User: The target is a DUF6966 domain-containing protein from the Telluria group.

Target sequence: MQENVQTVLLEMASLLRAYYDTDWGKAYEKLANYIVVSPDETARRILASYGGMGSINDVVLTSAGRPLIEENNRFDLLRSQLKRLCLNSLNGPSIS

Starting antibody Fv, numbered sequentially along its heavy (H:) and light (L:) chains: VH: EVQLQQSGPELVKPGASVKVSCKASGYTSSSQPVYWVKQSHGKSLEWIGYINTSTGSTSYNQKFKGKATLTVDKSSSTAFMHLNSLTSEDSAVYYCARLFLEDLISKDYWGQGTSVTVSS VL: DIVLTQSPASLAVSLGQRATISCKASQSLESDGTSELNWYQQKPGQPPKLLIYAATFLASAIPARFSGSGSGTDFTLNIHPVQEEDAATYYCQQSKRLPYTFGGGTKLEIK

The predicted pose of the binder on its target:
């Protein structure tokens, strides 16, 4: 579970660095490191990146100002997968 | 401490244009999108659109296409919204907003609002 | 466009009691296991502040007395116990489909 989430985060981080925003990519890399050691707390922080306007849900990958078709299709799948994995991880009591 | 500082209030005549600025200050490294929201007096909020500050890419609510134009100056970390051909329907408070994902924390930041008043 | 209908338009609640605010969407907001419905608080003269995202998740630094519930098309914001600083207008907002839209707002007054 943590390794599956970690792999998804690292692929998303790579796409974000390349085609969106370096700071989002760095943040997702940090989350990938923390999911191994603090899985429930990290899953909550990952889900927080889906909240509000400007969240990960609003990401469109571009190059030279043009949306990328294949990269966005892949990112959409990863974004959906990451969300479901984190929600499934949090079916128990809160961490703290 | 991150702040979004918007330009001051505008009182203008119908047909005029205004340019609202939104400048990030504090320790932001951000190239995340800037969102713009309209709030008419005593009414709900309307989403205008966003601009990606790294690429200049925009997305607009169709209602505001032709009315609003979003731009960014990356060197000054300032986003702009240009409103053209103003009418009394454009009188509102306009907000800019950003979501920051910093050190495992996601938090929204809003400008203080810019009042635009169009009077005949 | 997805229409969000809030009720009531205003309510007055005694300090320490429960405030309950409803938001109904014209289309399902369900996406990948959560509903894309956010709640914002706006105090007079201030910009909005995110309280709840994905219908039920508390935003950063928001007190636990705020909670969200519901899914699909019917959503509720609860505030319990109500504090003096909670006097504000509350808006639901959907981020399922562009253009994003807001509810009409609910003004909470403290008796």
């Amino acid at each position: 579970m943590q390794e599956n989430v970690q792999t998804v985060l690292l692929e998303m981080a790579s796409l974000l660095r390349a085609y969106y925003d370096t700071d989002w990519g760095k943040a997702y890399e940090k989350l990938a490191n923390y999911i191994v050691v603090s899985p429930d707390e990290t899953a909550r922080r990952i889900l927080a990146s889906y909240g509000g306007m400007g969240s990960i849900n609003d990401v469109v990958l571009t190059s030279a100002g043009r949306p990328l078709i294949e990269e966005n299709n892949r990112f959409d799948l990863l974004r959906s997968q990451l969300k479901r994995l984190c929600l499934n991880s949090l079916n128990g009591p809160s961490i703290s | 401490e991150v702040q979004l500082q918007q330009s001051g209030p505008e009182l203008v005549k119908p047909g005029a244009s205004v340019k609202v600025s939104c400048k990030a200050s504090g320790y932001t490294s951000s190239s995340q999108p800037v969102y713009w929201v309209k709030q008419s007096h005593g009414k709900s909020l309307e989403w205008i659109g966003y601009i990606n500050t790294s690429t200049g890419s925009t997305s607009y609510n169709q209602k505001f296409k032709g009315k609003a134009t979003l731009t960014v100056d990356k060197s000054s970390s300032t986003a702009f919204m240009h409103l053209n051909s103003l009418t009394s329907e454009d009188s509102a408070v306009y907000y800019c907003a950003r979501l920051f994902l910093e050190d495992l924390i996601s938090k929204d930041y809003w400008g203080q609002g810019t009042s635009v008043t169009v009077s005949s | 466009d997805i229409v969000l209908t809030q009720s009531p338009a205003s309510l007055a609640v005694s300090l320490g009691q429960r405030a309950t605010i409803s938001c109904k969407a014209s289309q399902s907001l369900e996406s990948d296991g959560t509903s894309e419905l956010n709640w914002y608080q706006q105090k007079p003269g201030q910009p909005p502040k995110l309280l709840i995202y994905a219908a039920t998740f508390l935003a950063s630094a928001i007190p636990a007395r705020f909670s969200g519930s519901g899914s699909g098309t019917d959503f509720t914001l609860n505030i319990h116990p109500v504090q003096e600083e909670d006097a504000a207008t509350y808006y639901c907002q959907q981020s399922k489909r562009l253009p994003y839209t807001f509810g009409g707002g609910t003004k909470l007054e403290i008796k």

Expert: All structures and binding outcomes here are computed, not measured.

User: What does H:S31N/H:S57E/L:T34I do to the strength of the complex?

Expert: Nothing notable, by prediction. L:I34 still rests against target K83 and L87 but cannot keep threonine's hydrogen bond to K83. H:N31 trades a hydrogen bond to target D21 for one to the Y20 backbone, and H:E57 stays peripheral. The starting design remains the current lead.

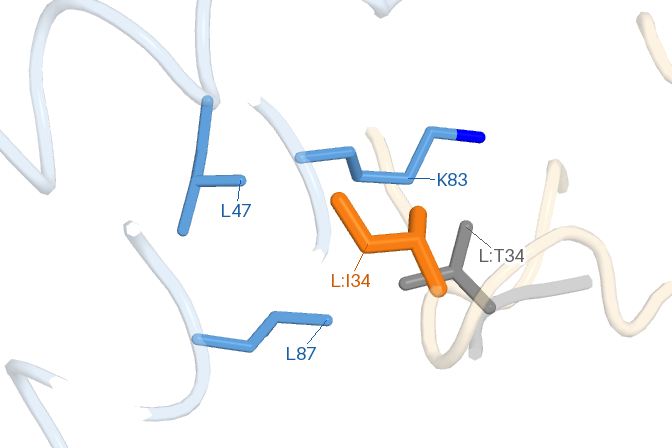
L:T34I beside target L47, K83 and L87, with the old side chain gray, the new one orange and target residues blue. Dashes in these pictures mark polar contacts in a single prediction; the text follows the consensus of the predictions, so the two can differ.

User: Is H:S57L/H:L99T/L:Y100W bad news for binding?

Expert: Yes, predicted binding suffers, and no reliable pose emerges. In the current lead, H:L99 lies against target W24 and G54, while L:Y100 hydrogen-bonds to D58. Threonine's shorter reach or tryptophan's missing hydroxyl could be responsible.

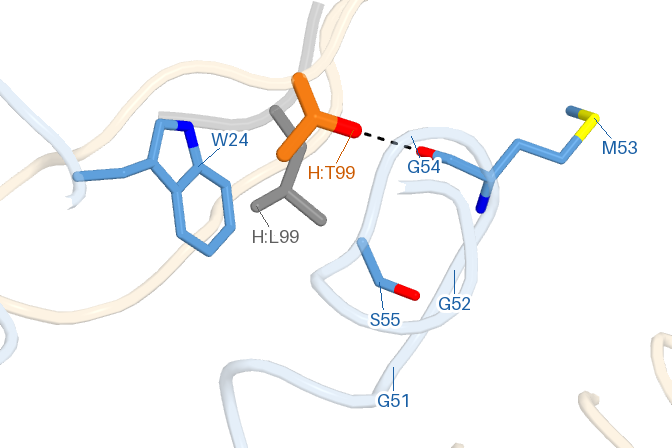
H:L99T near target W24, M53 and G54.

User: Would H:S30N/H:S54R/L:T34E tighten or loosen the grip?

Expert: Loosen it greatly, the predictions say, leaving no trustworthy pose. Both heavy-chain serines have little target contact to lose. L:T34 touches target K83 and L87, and since isoleucine is tolerated there, a charge beside that leucine is one suspect.

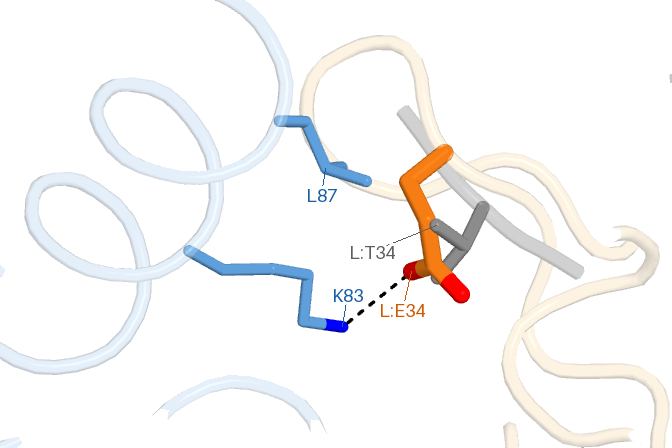
L:T34E beside target K83 and L87.

User: Where does H:Y35F/H:Y50N belong: stronger binder, weaker binder or no change?

Expert: No real change is predicted. H:F35 keeps its ring against target M53 and G54 but loses the hydrogen bond to the G54 backbone. L:Y40 picks up one to the M53 backbone, perhaps compensating. H:50 only grazes target D58 either way.

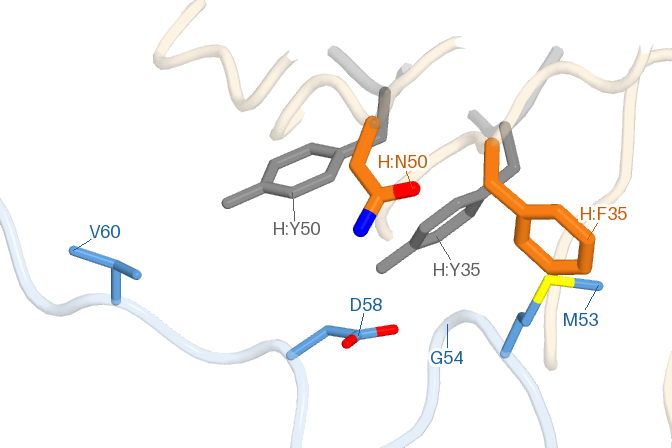
H:Y35F/H:Y50N near target M53, G54, D58 and V60.

User: Can H:S31G/H:Y35H/L:S31R be regarded as beneficial?

Expert: Yes, it is predicted to help and becomes the current lead. In CDR-H1, H:H35 keeps tyrosine's contact with target M53 and hydrogen bond to the G54 backbone, adding another to D58. H:G31 gives up its bond to target D21, and L:R31 holds K83 through its backbone, as serine does. Histidine's extra bond may contribute, but no swap is tested alone.

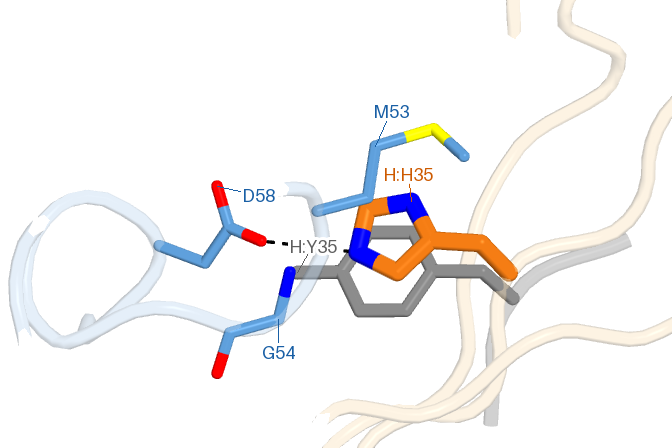
H:Y35H beside target M53, G54 and D58.

User: How does H:S29Y/H:D108E affect the complex's strength?

Expert: Hardly at all, in the model. H:Y29 abandons serine's hydrogen bond to target D23, while H:E108, one carbon longer than aspartate, reaches the target M53 backbone. Loss and gain may cancel, and neither swap is kept.

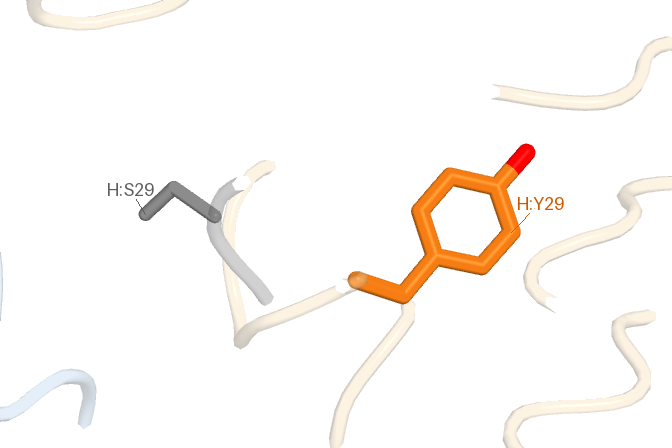
H:S29Y, with the old binder laid onto the new pose and no target residue close enough to draw.

User: Real talk, does H:S30G/H:Q32E/L:D32M hurt?

Expert: Yes, predicted binding falls sharply, with no dependable pose. L:D32 in CDR-L1 hydrogen-bonds to target S80 and forms a salt bridge with R84, which methionine cannot replicate. H:Q32E also brings negative charge near target W24 and its acidic neighbors. Either could matter.

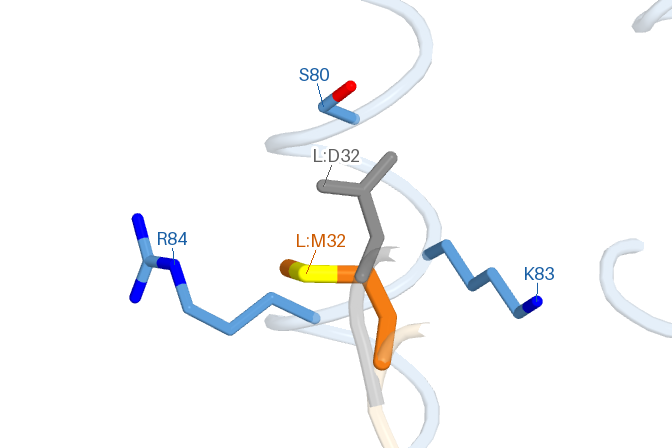
L:D32M beside target S80, K83 and R84.

User: Tighter or looser with H:G31L/H:H35S?

Expert: Tighter, by prediction, so this becomes the current lead. The contacts don't readily explain it: H:S35 still touches target M53 but loses both of histidine's hydrogen bonds, and H:L31 finds no stable partner. Elsewhere, H:S30 bonds to target D21, H:L99 meets S49 and H:L104 meets R45, so the loops may settle better.

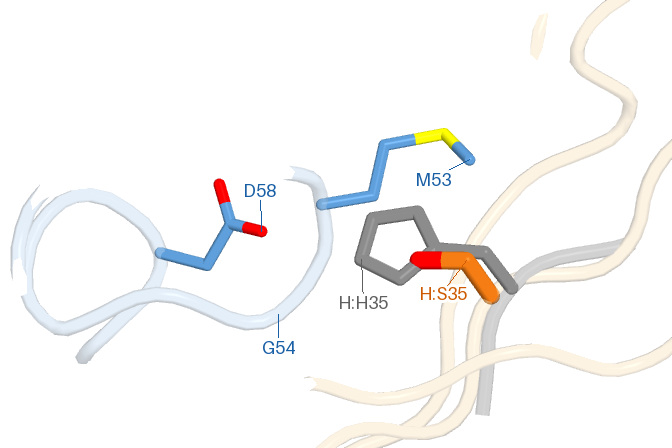
H:H35S near target M53, G54 and D58.

User: Is H:S29Y/H:Q32K/L:R31K stronger, weaker or unchanged?

Expert: A weaker binder is predicted. H:K32 gains a salt bridge with target D23, but H:Y29 loses serine's hydrogen bond to that residue, H:S30 lets go of D21, and H:L104 slips off target L31 and R45. L:K31 keeps the backbone bond to K83. A new charge pair apparently doesn't guarantee a better interface.

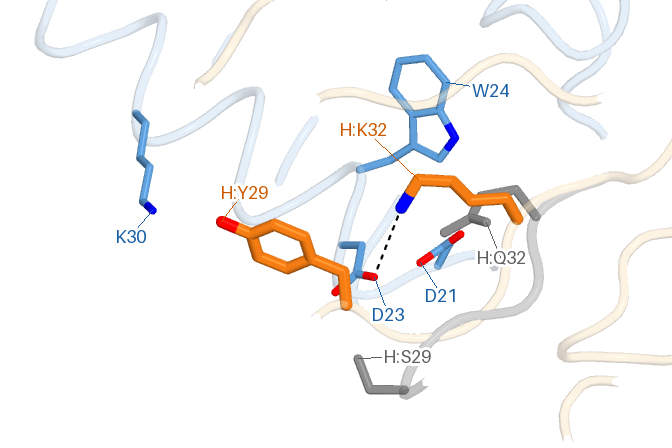
H:Q32K/H:S29Y near target D21, D23, W24 and K30.

User: Does H:Y50W/H:T53I/H:D108E benefit target engagement?

Expert: Yes, the model favors it, making it the current lead. H:E108 again bonds to the target M53 backbone, whereas H:W50 only brushes D58, which tyrosine lies against, and H:I53 makes no lasting contact. H:L31 now settles on target D23 and W24, and the H:Q32 backbone bonds to D21. Since H:D108E also appears in a neutral variant, the credit stays with the combination.

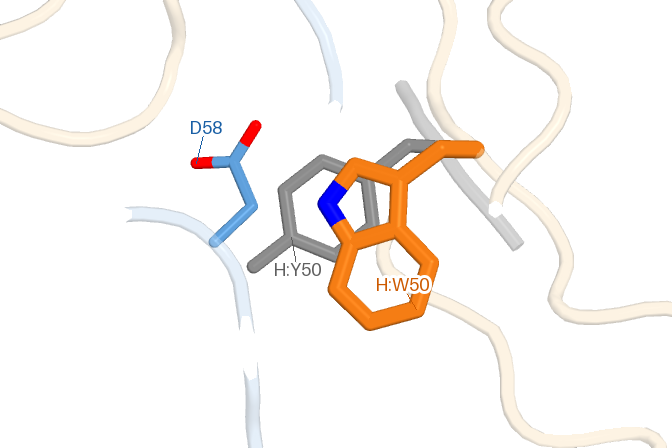
H:Y50W near target D58.

User: What happens to binding strength with H:S35F/L:R31N/L:Y53K?

Expert: It is predicted to drop steeply. The framework residue L:Y53 covers target L47, A48 and G51. Lysine keeps its hydrogen bond to the A48 backbone but loses L47, suggesting the ring matters. H:F35 and L:N31 preserve their predecessors' contacts, though H:L31 leaves target D23 and W24.

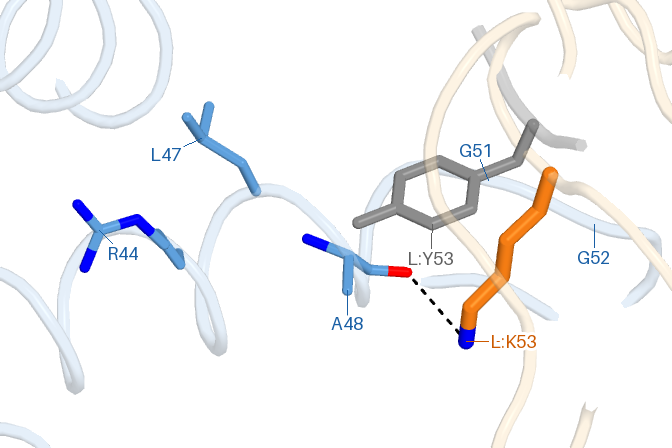
L:Y53K beside target L47, A48 and G51.

User: Is H:L101I/H:D103F/L:Y53F bad news?

Expert: Yes, modelled binding suffers badly. L:F53 retains the ring contacts but lacks the hydroxyl that bonds to target A48. H:F103 trades a salt bridge with R45 for contact with K30 and Y34, and H:I101 adds W24 and Y28. The extra nonpolar contact seemingly fails to repay the lost polar links, and H:L31 is displaced again.

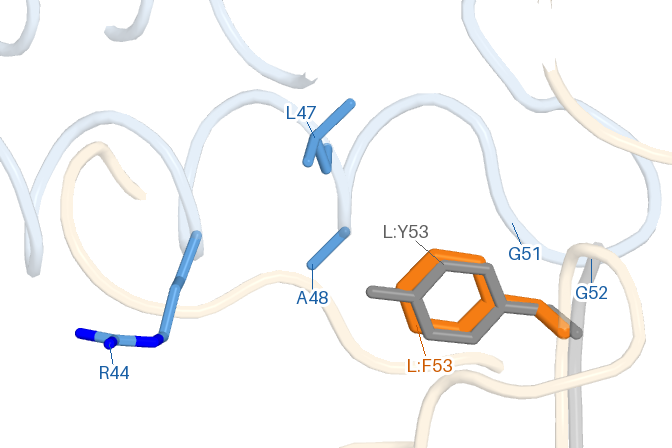
L:Y53F beside target L47, A48 and G51.

User: Would H:L104Y/H:S106N/L:G33L tighten the hold or loosen it?

Expert: Loosen it considerably, by prediction, although all three touch more of the target. H:Y104 adds A27 to leucine's K30, L31 and Y34, H:N106 bonds to the S49 backbone, and L:L33 reaches R84 and L87. The added bulk may shift the fit, as H:L31 loses target W24 and H:Q32 loses D21.

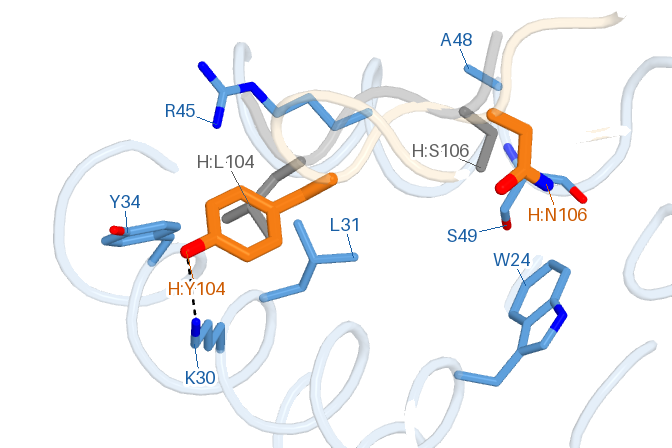
H:L104Y/H:S106N near target W24, K30, L31, Y34 and S49.

User: Which bin for H:S29D/H:S54P/H:D103A: stronger, weaker or no change?

Expert: Much weaker, as computed. H:A103 reaches target R45 only through its backbone, so the salt bridge goes, as it does with phenylalanine. H:D29 puts an acid near target D23, possibly repelling it, while H:P54 stays marginal. H:L31 also loses its contacts.

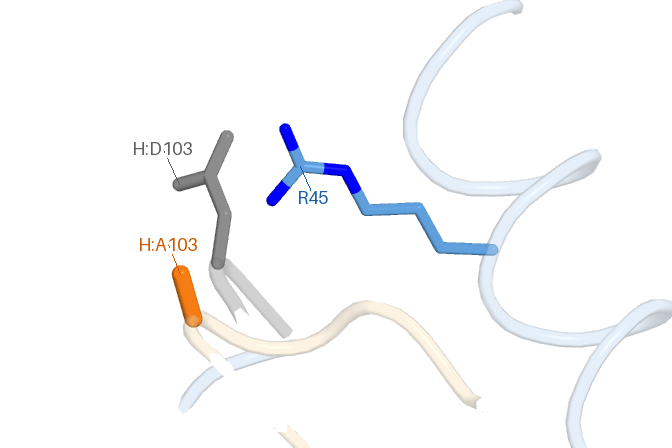
H:D103A beside target R45.

User: Is H:L31S/H:L99K/H:L104G beneficial?

Expert: No, it is predicted to be strongly detrimental. H:S31 and H:K99 both lose leucine's contact with target W24, though lysine bonds to the G51 backbone. H:G104 has no side chain to cover target K30, L31 and Y34. Losing so much hydrophobic contact is a plausible cause.

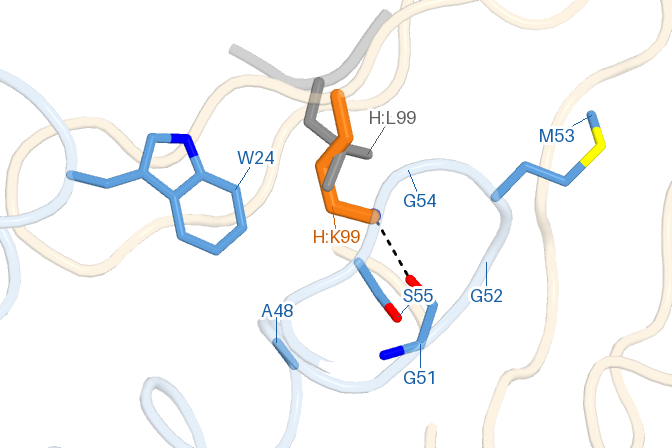
H:L99K near target W24, G51, G54 and S55.

User: What does H:L31I/H:E108F/L:R31Y do to the complex?

Expert: Weakens it greatly, in the prediction. H:F108 touches target M53 but cannot make glutamate's hydrogen bond. H:I31, branched closer to its backbone than leucine, loses target W24 and only skims D23, while H:Q32 loses its backbone bonds. L:Y31 keeps the backbone link to K83, making the heavy-chain swaps likelier causes.

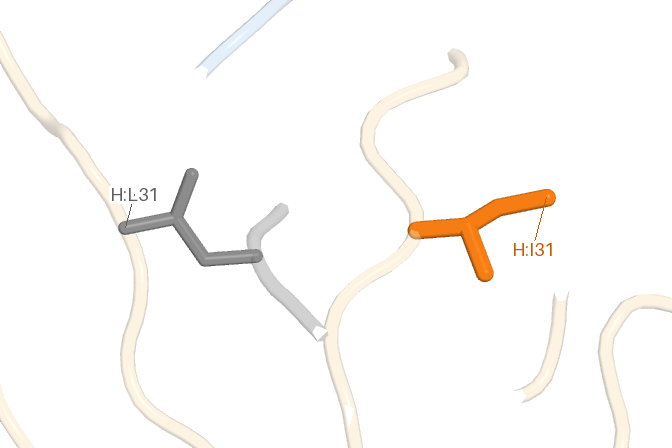
H:L31I, with the old binder laid onto the new pose and no target residue near enough to show.

User: Which design is best overall, and what does this target want?

Expert: The current lead, carrying H:S31L/H:Y35S/H:Y50W/H:T53I/H:D108E/L:S31R, is predicted to bind far better than the start, with a confidently modelled interface.

Its sequence: VH: EVQLQQSGPELVKPGASVKVSCKASGYTSSLQPVSWVKQSHGKSLEWIGWINISTGSTSYNQKFKGKATLTVDKSSSTAFMHLNSLTSEDSAVYYCARLFLEDLISKEYWGQGTSVTVSS VL: DIVLTQSPASLAVSLGQRATISCKASQSLERDGTSELNWYQQKPGQPPKLLIYAATFLASAIPARFSGSGSGTDFTLNIHPVQEEDAATYYCQQSKRLPYTFGGGTKLEIK

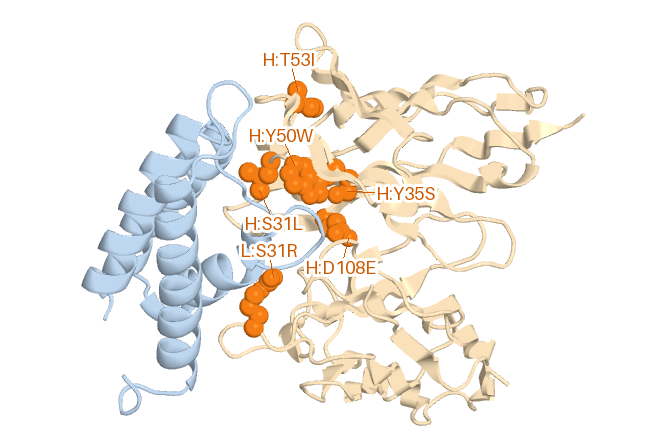
The final complex, with the target pale blue, the binder pale orange and side chains that differ from the start as orange spheres.

The predictions favor leucines at H:31 and H:99 against target W24, and at H:104 against K30, L31 and Y34. Target M53 is surrounded by H:S35, H:V37 and H:W110, with H:E108 bonding to its backbone. Tyrosines suit L:53 and L:100, offering a ring and a hydroxyl to target A48 and D58 respectively, while L:F57 covers L47 and L87. Acids at H:103 and L:36 pair with target R45 and K83, and L:D32 bonds to S80. L:31 binds through its backbone, so its side chain seems less constrained.

The predictions disfavor removing those acids or hydroxyls, replacing the leucines, placing a charge at H:32 or L:34, and adding bulk that unseats H:L31 and H:Q32 from target D21, D23 and W24. Because the swaps come in groups, each single-position preference remains an inference.